# Shaping a minibinder for a Flavobacteriaceae lyase family enzyme

The target was a catechol 2,3-dioxygenase-like lactoylglutathione lyase family enzyme from Flavobacteriaceae.

Target sequence: MKKLLIILIAFLGYNCSAQTNNFSFNKDHDALLVKDLSRSAKFYSEVLGLEEIDNGGLAASIRWFQLKDSVQIHLIESEETPATHKGVHMSLNTSELDKFMKFLQAQNIAFENWSGESNTTNTRPDGVKQIYLQDPDGYWIEINDNIL

Starting minibinder sequence: SRPLTPKEREVLALAERAERSGDLLERIDLLHAAARVANDLADDEVGRRLRYDANNALFDALFELRDQQ

Here is the predicted structure of the unmutated complex.
């Protein structure tokens, strides 16, 4: 009687564990309202090196760009001027942080660390180096050397 | 419309000097300074517009310089 009860409990426990509801998400895109679509497109393609892709048949006021991992940035032309703050930023990682910093300097594009020191990094407690820069609309972008 | 704050006047003064400059590198330096000051502006309609205008003008000058190279 005790052995049969133990077997039944083990069997029921095995069957009940199959229904944990953990959702799985992947990042799909960020969307940015931009004052001048042509200027912002030039920044994301020529400074960040992103590939422009087909905009899925949307209006010409919308342009789509793709990161190496297929995550997208959507530029949407608008007269709206959203709030910007350094603490609200997108973040991109790269294995080429030092080369990117040299590229920014050669282009006269300012960047800073988290505390606002120009042309240098800071290191997070987890060992990741990072910089911050602003795009043509003043949106903040973190570039770091984290490996995901 | 409200009176401009001292920082808002500084942003506009830097941008005006940049517009009058015949030296592209000087324009970039002035516009970068304007954008830096603009980061400290209040988050209201005036502050947001000045911040956007400074950053837009800065990148126009930066892309002009790159096109000359």
């Amino acid at each position: 009687m005790k052995k049969l009860l133990i077997i039944l409990i083990a069997f029921l426990g095995y069957n009940c564990s199959a229904q944990t509801n953990n959702f799985s998400f992947n990042k799909d895109h960020d969307a940015l309202l931009v004052k001048d679509l042509s200027r912002s497109a030039k920044f994301y393609s020529e400074v960040l090196g992103l590939e422009e892709i087909d905009n899925g048949g949307l209006a010409a006021s919308i342009r789509w760009f793709q990161l190496k991992d297929s995550v997208q940035i959507h530029l949407i032309e608008s007269e709206e001027t959203p709030a910007t703050h350094k603490g609200v930023h997108m973040s991109l990682n790269t294995s080429e942080l030092d080369k990117f910093m040299k590229f920014l300097q050669a282009q006269n594009i300012a960047f800073e660390n988290w505390s606002g020191e120009s042309n240098t990094t800071n290191t997070r407690p987890d060992g990741v180096k990072q910089i911050y820069l602003q795009d043509p609309d003043g949106y903040w972008i973190e570039i770091n050397d984290n490996i995901l | 419309s409200r009176p401009l704050t001292p920082k808002e006047r500084e942003v506009l003064a830097l941008a005006e000097r940049a517009e009058r400059s015949g030296d592209l590198l000087e324009r970039i330096d002035l516009l970068h300074a304007a954008a830096r000051v603009a980061n400290d502006l209040a988050d209201d309609e005036v502050g947001r517009r000045l911040r956007y205008d400074a950053n837009n003008a800065l990148f126009d000058a930066l892309f002009e310089l790159r096109d000359q190279q």

All structures and binding outcomes described here were predicted by computer, not measured.

## The middle of helix 3

The first mutant was F59->H, in the binder's helix 3, where the phenylalanine rested against target residues F43, I109, Q134, D135 and P136. It ranked far lower than the starting design. The binder could no longer be placed on the target with confidence. Histidine is smaller and more polar than phenylalanine, and probably made a poor partner for this largely hydrophobic patch.

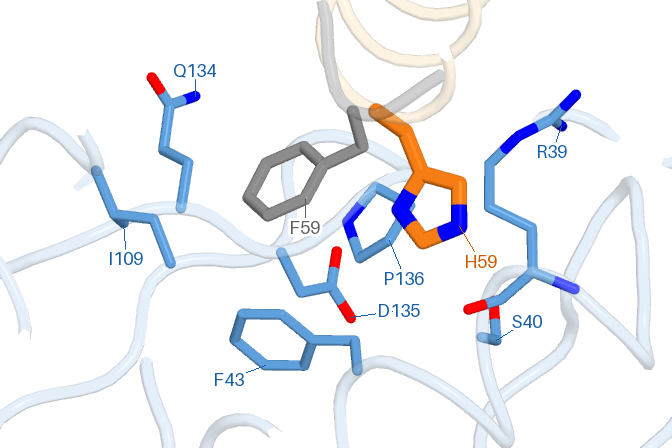
F59->H laid onto the earlier design's pose, with the old side chain in gray, the new one in orange and target residues, including F43, I109 and P136, in blue. Each close-up shows one of several predicted models, with close polar atoms joined by dashes; the text follows the consensus of the predictions, so the two can differ.

F59->Y put a different ring in place of the same phenylalanine, beside the target's F43, I109 and Q134 to P136. The result was a predicted gain, and this became the best design so far. Tyrosine kept those contacts and added a hydrogen bond to the backbone of target Q134. It likely helped by preserving the six-membered ring while finding a partner for its hydroxyl.

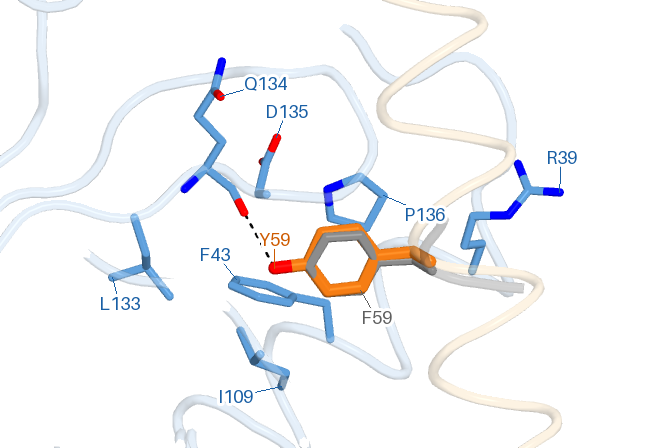
F59->Y among target residues F43, I109, Q134, D135 and P136.

Next door, L58->Y replaced a binder leucine that had no consistent contact with the target. The ranking was essentially unchanged, so the leucine stayed. The tyrosine formed hydrogen bonds to the backbone of target N108 and A110, but such bonds may do little more than replace those the same groups would make with water.

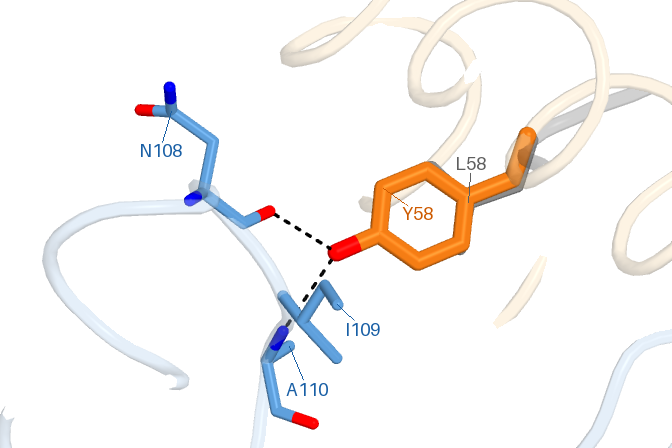
L58->Y beside target residues N108, I109 and A110.

Y52->D changed a tyrosine earlier in helix 3 that lay against the target's K35 and D137. The predicted loss was large, and no reliable binding arrangement emerged. Aspartate might have paired with K35, but it lacks the ring's broad surface and would also bring a negative charge close to D137.

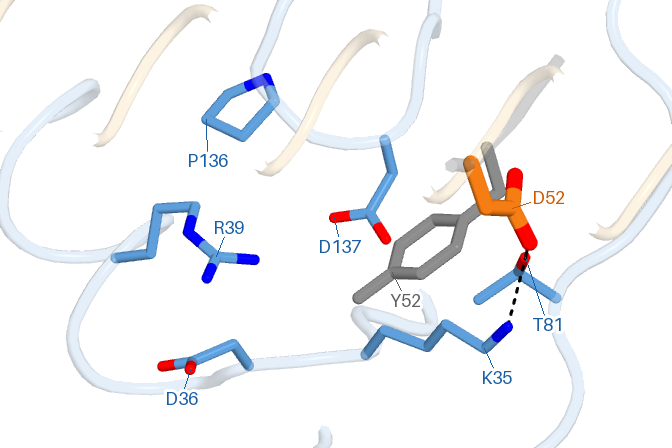
Y52->D with target residues K35, D36, R39 and D137.

In D60->Q, the residue replaced was a helix 3 aspartate that formed a salt bridge with target R39. This mutant ranked far lower, and its position on the target became uncertain. Glutamine can form hydrogen bonds but is neutral and longer, which suggests that the charge or the fit of the aspartate mattered.

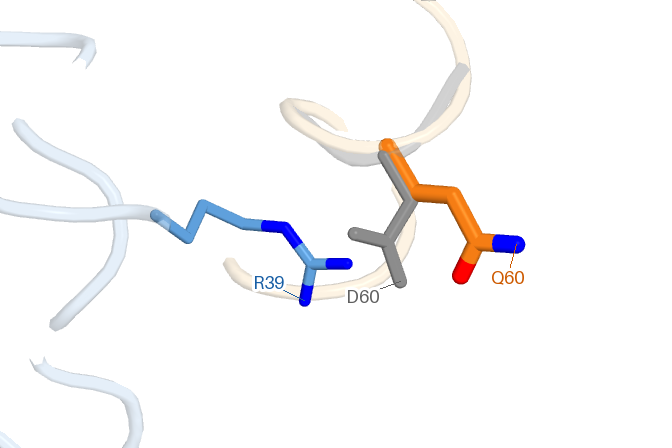
D60->Q and target residue R39.

## Around the target's N108 and R39

L65->T, near the end of helix 3, replaced a leucine that only grazed target N108. The replacement was expected to hurt. Threonine made no lasting contact with the target, though so faint a lost contact hardly explains the result. A smaller, more polar side chain may also have supported the binder's own packing less well.

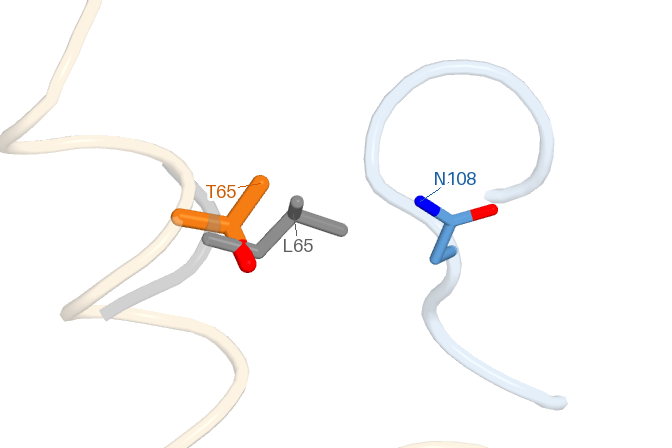
L65->T near target residue N108.

One turn back along the helix, L62->V shortened a leucine that touched both N108 and I109 of the target. It brought a large predicted gain and was carried forward alongside Y59. Valine kept the contact with I109, while I28, in the binder's helix 2, now settled against N108. The smaller side chain may have let the two helices sit more snugly on this target loop.

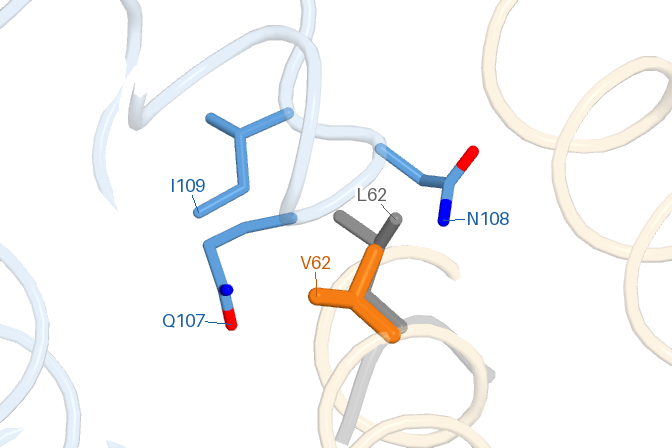
L62->V with target residues Q107, N108 and I109.

I28->T then changed that helix 2 isoleucine, which was leaning on target N108. The mutant ranked far below the best design so far. Threonine only brushed N108, and the binder's L65 made contact there instead. Isoleucine's larger nonpolar side chain probably provided a fit that L65 could not make up for.

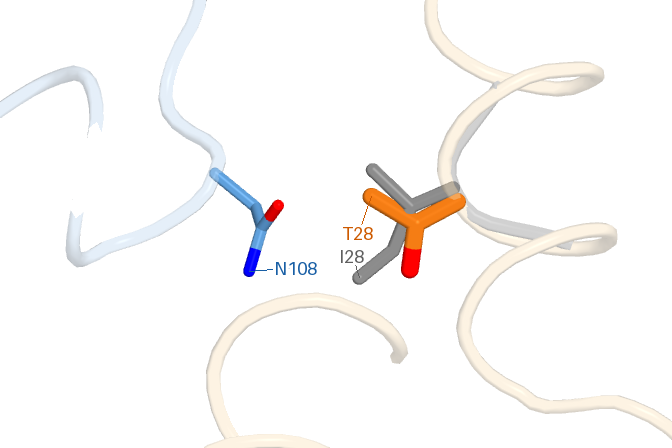
I28->T next to target residue N108.

N56->A replaced a helix 3 asparagine that lay against target R39 and formed hydrogen bonds with both R39 and the backbone of target P136. This mutant ranked higher, so A56 joined Y59 and V62 in the best design so far.

Alanine still touched R39 and kept the backbone-to-backbone hydrogen bond with P136, but the position's other hydrogen bonds disappeared. R39 gained a hydrogen bond to the binder's Y52 and lost contact with its Y59 and F63. A small side chain plausibly gave the arginine room to settle in a more favorable position.

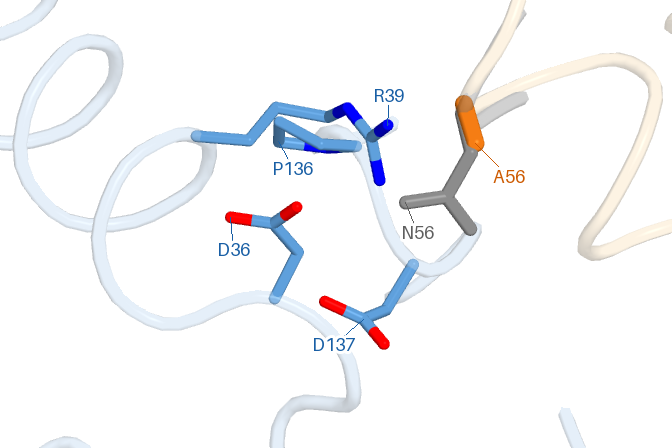
N56->A among target residues D36, R39, P136 and D137.

With L65->I, the binder leucine that skimmed target N108 was exchanged for its isomer. The prediction hardly moved, and leucine was retained. Isoleucine made the same glancing contact. Since it branches near the backbone just as threonine does, the earlier loss with threonine more likely reflected size or polarity than branching.

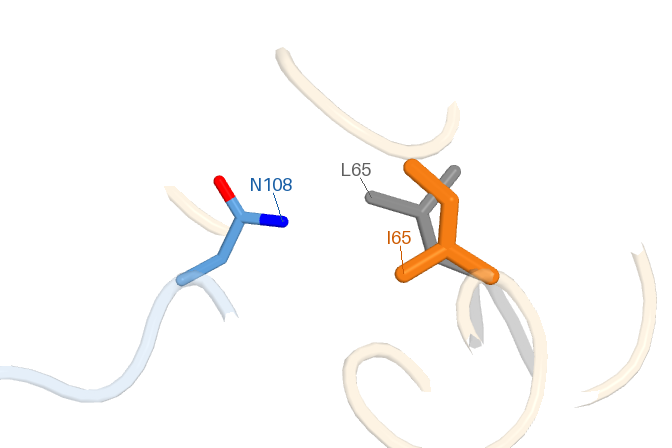
L65->I near target residue N108.

I28->A trimmed the helix 2 isoleucine resting on target N108 to a methyl group. A predicted loss followed. Alanine had no stable contact with the target, and the binder's L65 again met N108. Farther away, binder residues R48, R51 and N55 lost their contacts with target P82, T84 and Q134, respectively. The isoleucine's bulk may therefore have helped set the angle of the whole binder.

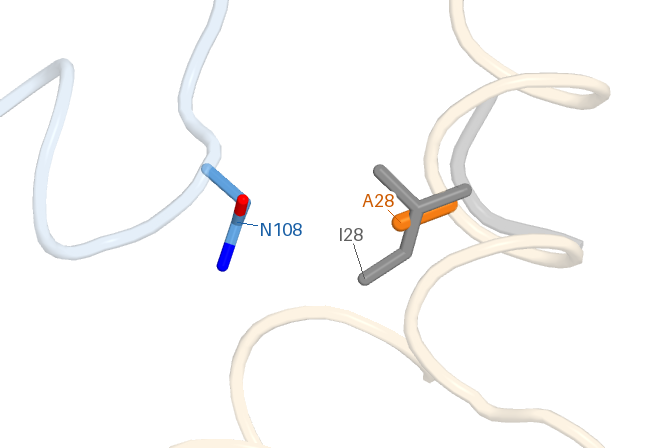
I28->A next to target residue N108.

## Along the target helix from R39 to V47

F63->P replaced a helix 3 phenylalanine that sat against the target's K42, F43 and V47. It ranked far lower, with no trustworthy placement of the binder. Proline removes the aromatic surface and cannot donate the backbone hydrogen bond that a helix relies on. Either effect could have been responsible.

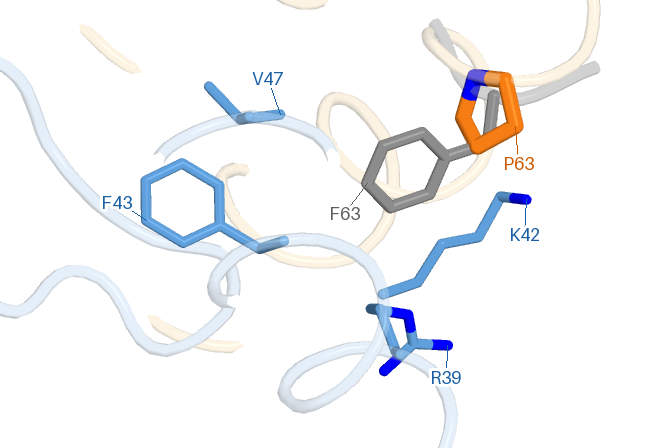
F63->P laid onto the earlier design's pose, with target residues R39, K42, F43 and V47.

A turn farther on, D67->V changed a binder aspartate that was paired with target K42 in a salt bridge. The mutant ranked lower. Valine found no regular partner on the target, and the missing attraction to the lysine was the likely cause.

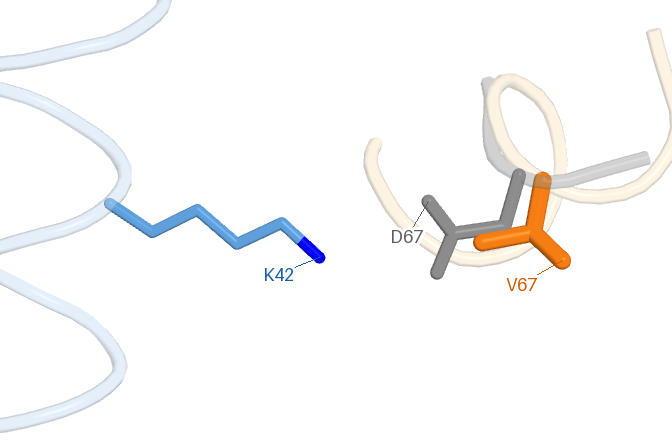
D67->V and target residue K42.

A56->K lengthened the binder alanine that touched target R39 and shared a backbone hydrogen bond with target P136. This was expected to hurt badly, and the model gave no dependable arrangement for the complex. A long, positive side chain probably crowded the site and repelled R39, problems that neither alanine nor asparagine would pose to the same degree.

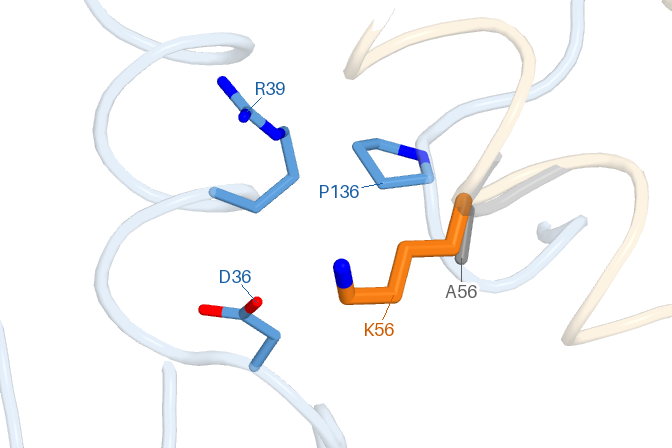
A56->K with target residues D36, R39 and P136.

## Helix 3 and the target loops at T81 and P136

Y52->K replaced the binder tyrosine that lay against target K35 and D137 and by now also formed a hydrogen bond with target R39. The outcome was a large predicted loss.

Lysine turned to target T81 instead, touching it and forming hydrogen bonds with its side chain and backbone. The binder's R36 gained a hydrogen bond to target S118, while its R48 and R51 lost their hold on target P82 and T84. With both a negative and a positive replacement ranking far lower, position 52 seemed to depend on tyrosine's broad, uncharged side chain.

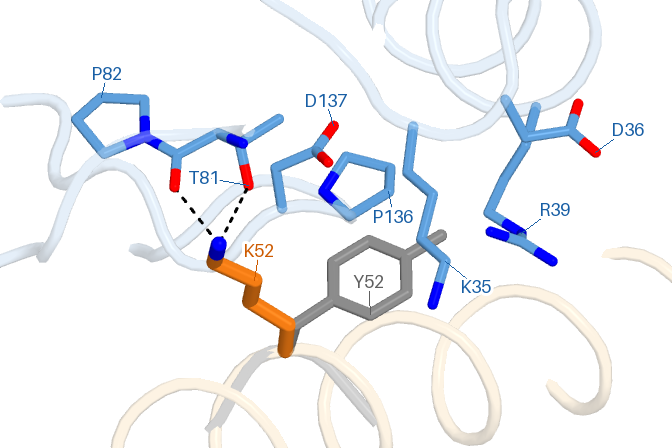
Y52->K among target residues K35, R39, T81, P82 and D137.

R49->N, early in helix 3, changed an arginine that made only light contact with target T81. It ranked about level with the best design so far and was not kept. Asparagine formed a hydrogen bond with T81, and the binder's R36 formed one with target S118, while its N55 lost contact with target Q134. These shifts may have been minor, or may have offset one another.

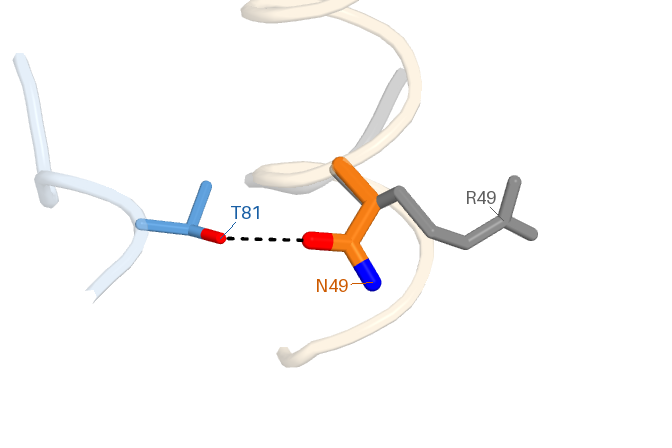
R49->N beside target residue T81.

R49->K swapped the same arginine, at the fringe of target T81, for another positive residue. There was no clear predicted gain or loss, and arginine stayed. Lysine touched T81 just as lightly. Together with the asparagine result, this suggested that position 49 contributed little to the interface.

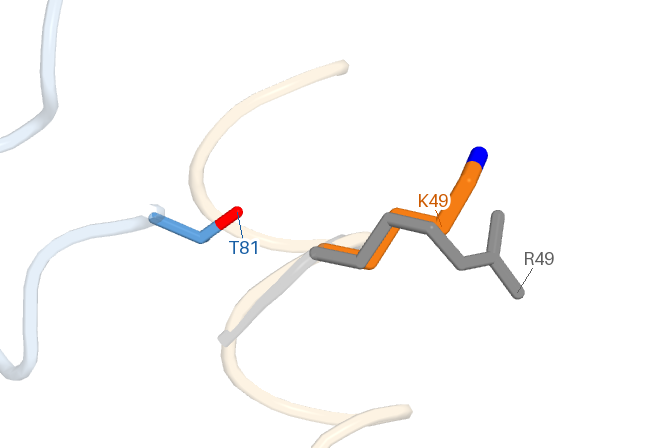
R49->K beside target residue T81.

Y59->D replaced the binder tyrosine that covered target F43, I109 and Q134 to P136 and formed a hydrogen bond with the Q134 backbone. The mutant ranked far lower, and where it would sit on the target was unclear. Aspartate probably left the hydrophobic patch unfilled while putting a negative charge near the target's D135.

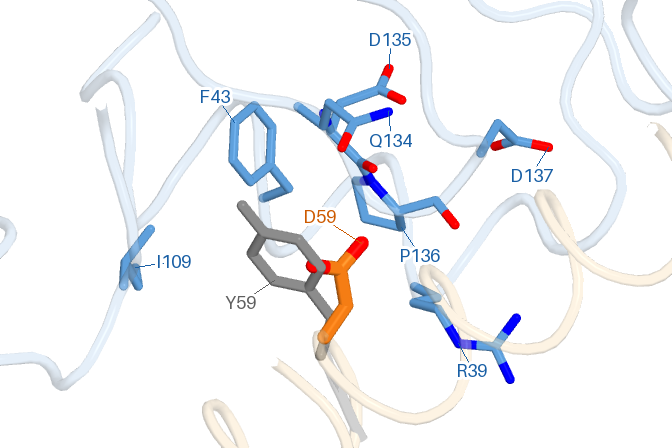
Y59->D laid onto the earlier design's pose, with target residues F43, I109, Q134, D135 and P136.

## What this target wants at the interface

The best design overall carried N56->A + F59->Y + L62->V. It ranked far higher than the starting design, and its interface was predicted with confidence.

Its sequence: SRPLTPKEREVLALAERAERSGDLLERIDLLHAAARVANDLADDEVGRRLRYDANAALYDAVFELRDQQ

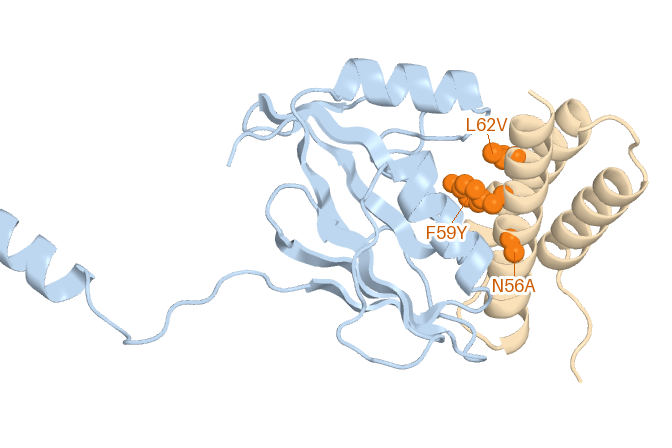
The whole final complex, with the target in pale blue, the binder in pale orange and the side chains that differ from the start as orange spheres.

The predictions favored a row of aromatic side chains along the binder's helix 3. Tyrosine did best at position 59, covering the target's F43, I109 and P136 while bonding to the backbone of Q134. It was flanked by the binder's Y52, against target K35 and D137, and its F63, against target K42, F43 and V47. Histidine or aspartate at 59, aspartate or lysine at 52, and proline at 63 all brought large predicted losses.

Beside those rings, the predictions favored acidic partners for the target's basic residues: binder D60 for R39, and binder D67 for K42. The neutral replacement tried at each was expected to hurt, especially at 60.

Elsewhere, the preferred size depended on the position. Smaller side chains ranked higher at binder positions 56 and 62, with alanine beside target R39 and valine against target I109, whereas lysine at 56 ranked far lower. Near target N108, the predictions favored keeping nonpolar bulk, with isoleucine at binder position 28 and leucine or isoleucine at 65, and avoiding smaller or more polar residues. New hydrogen bonds from binder positions 49 and 58 brought no predicted advantage.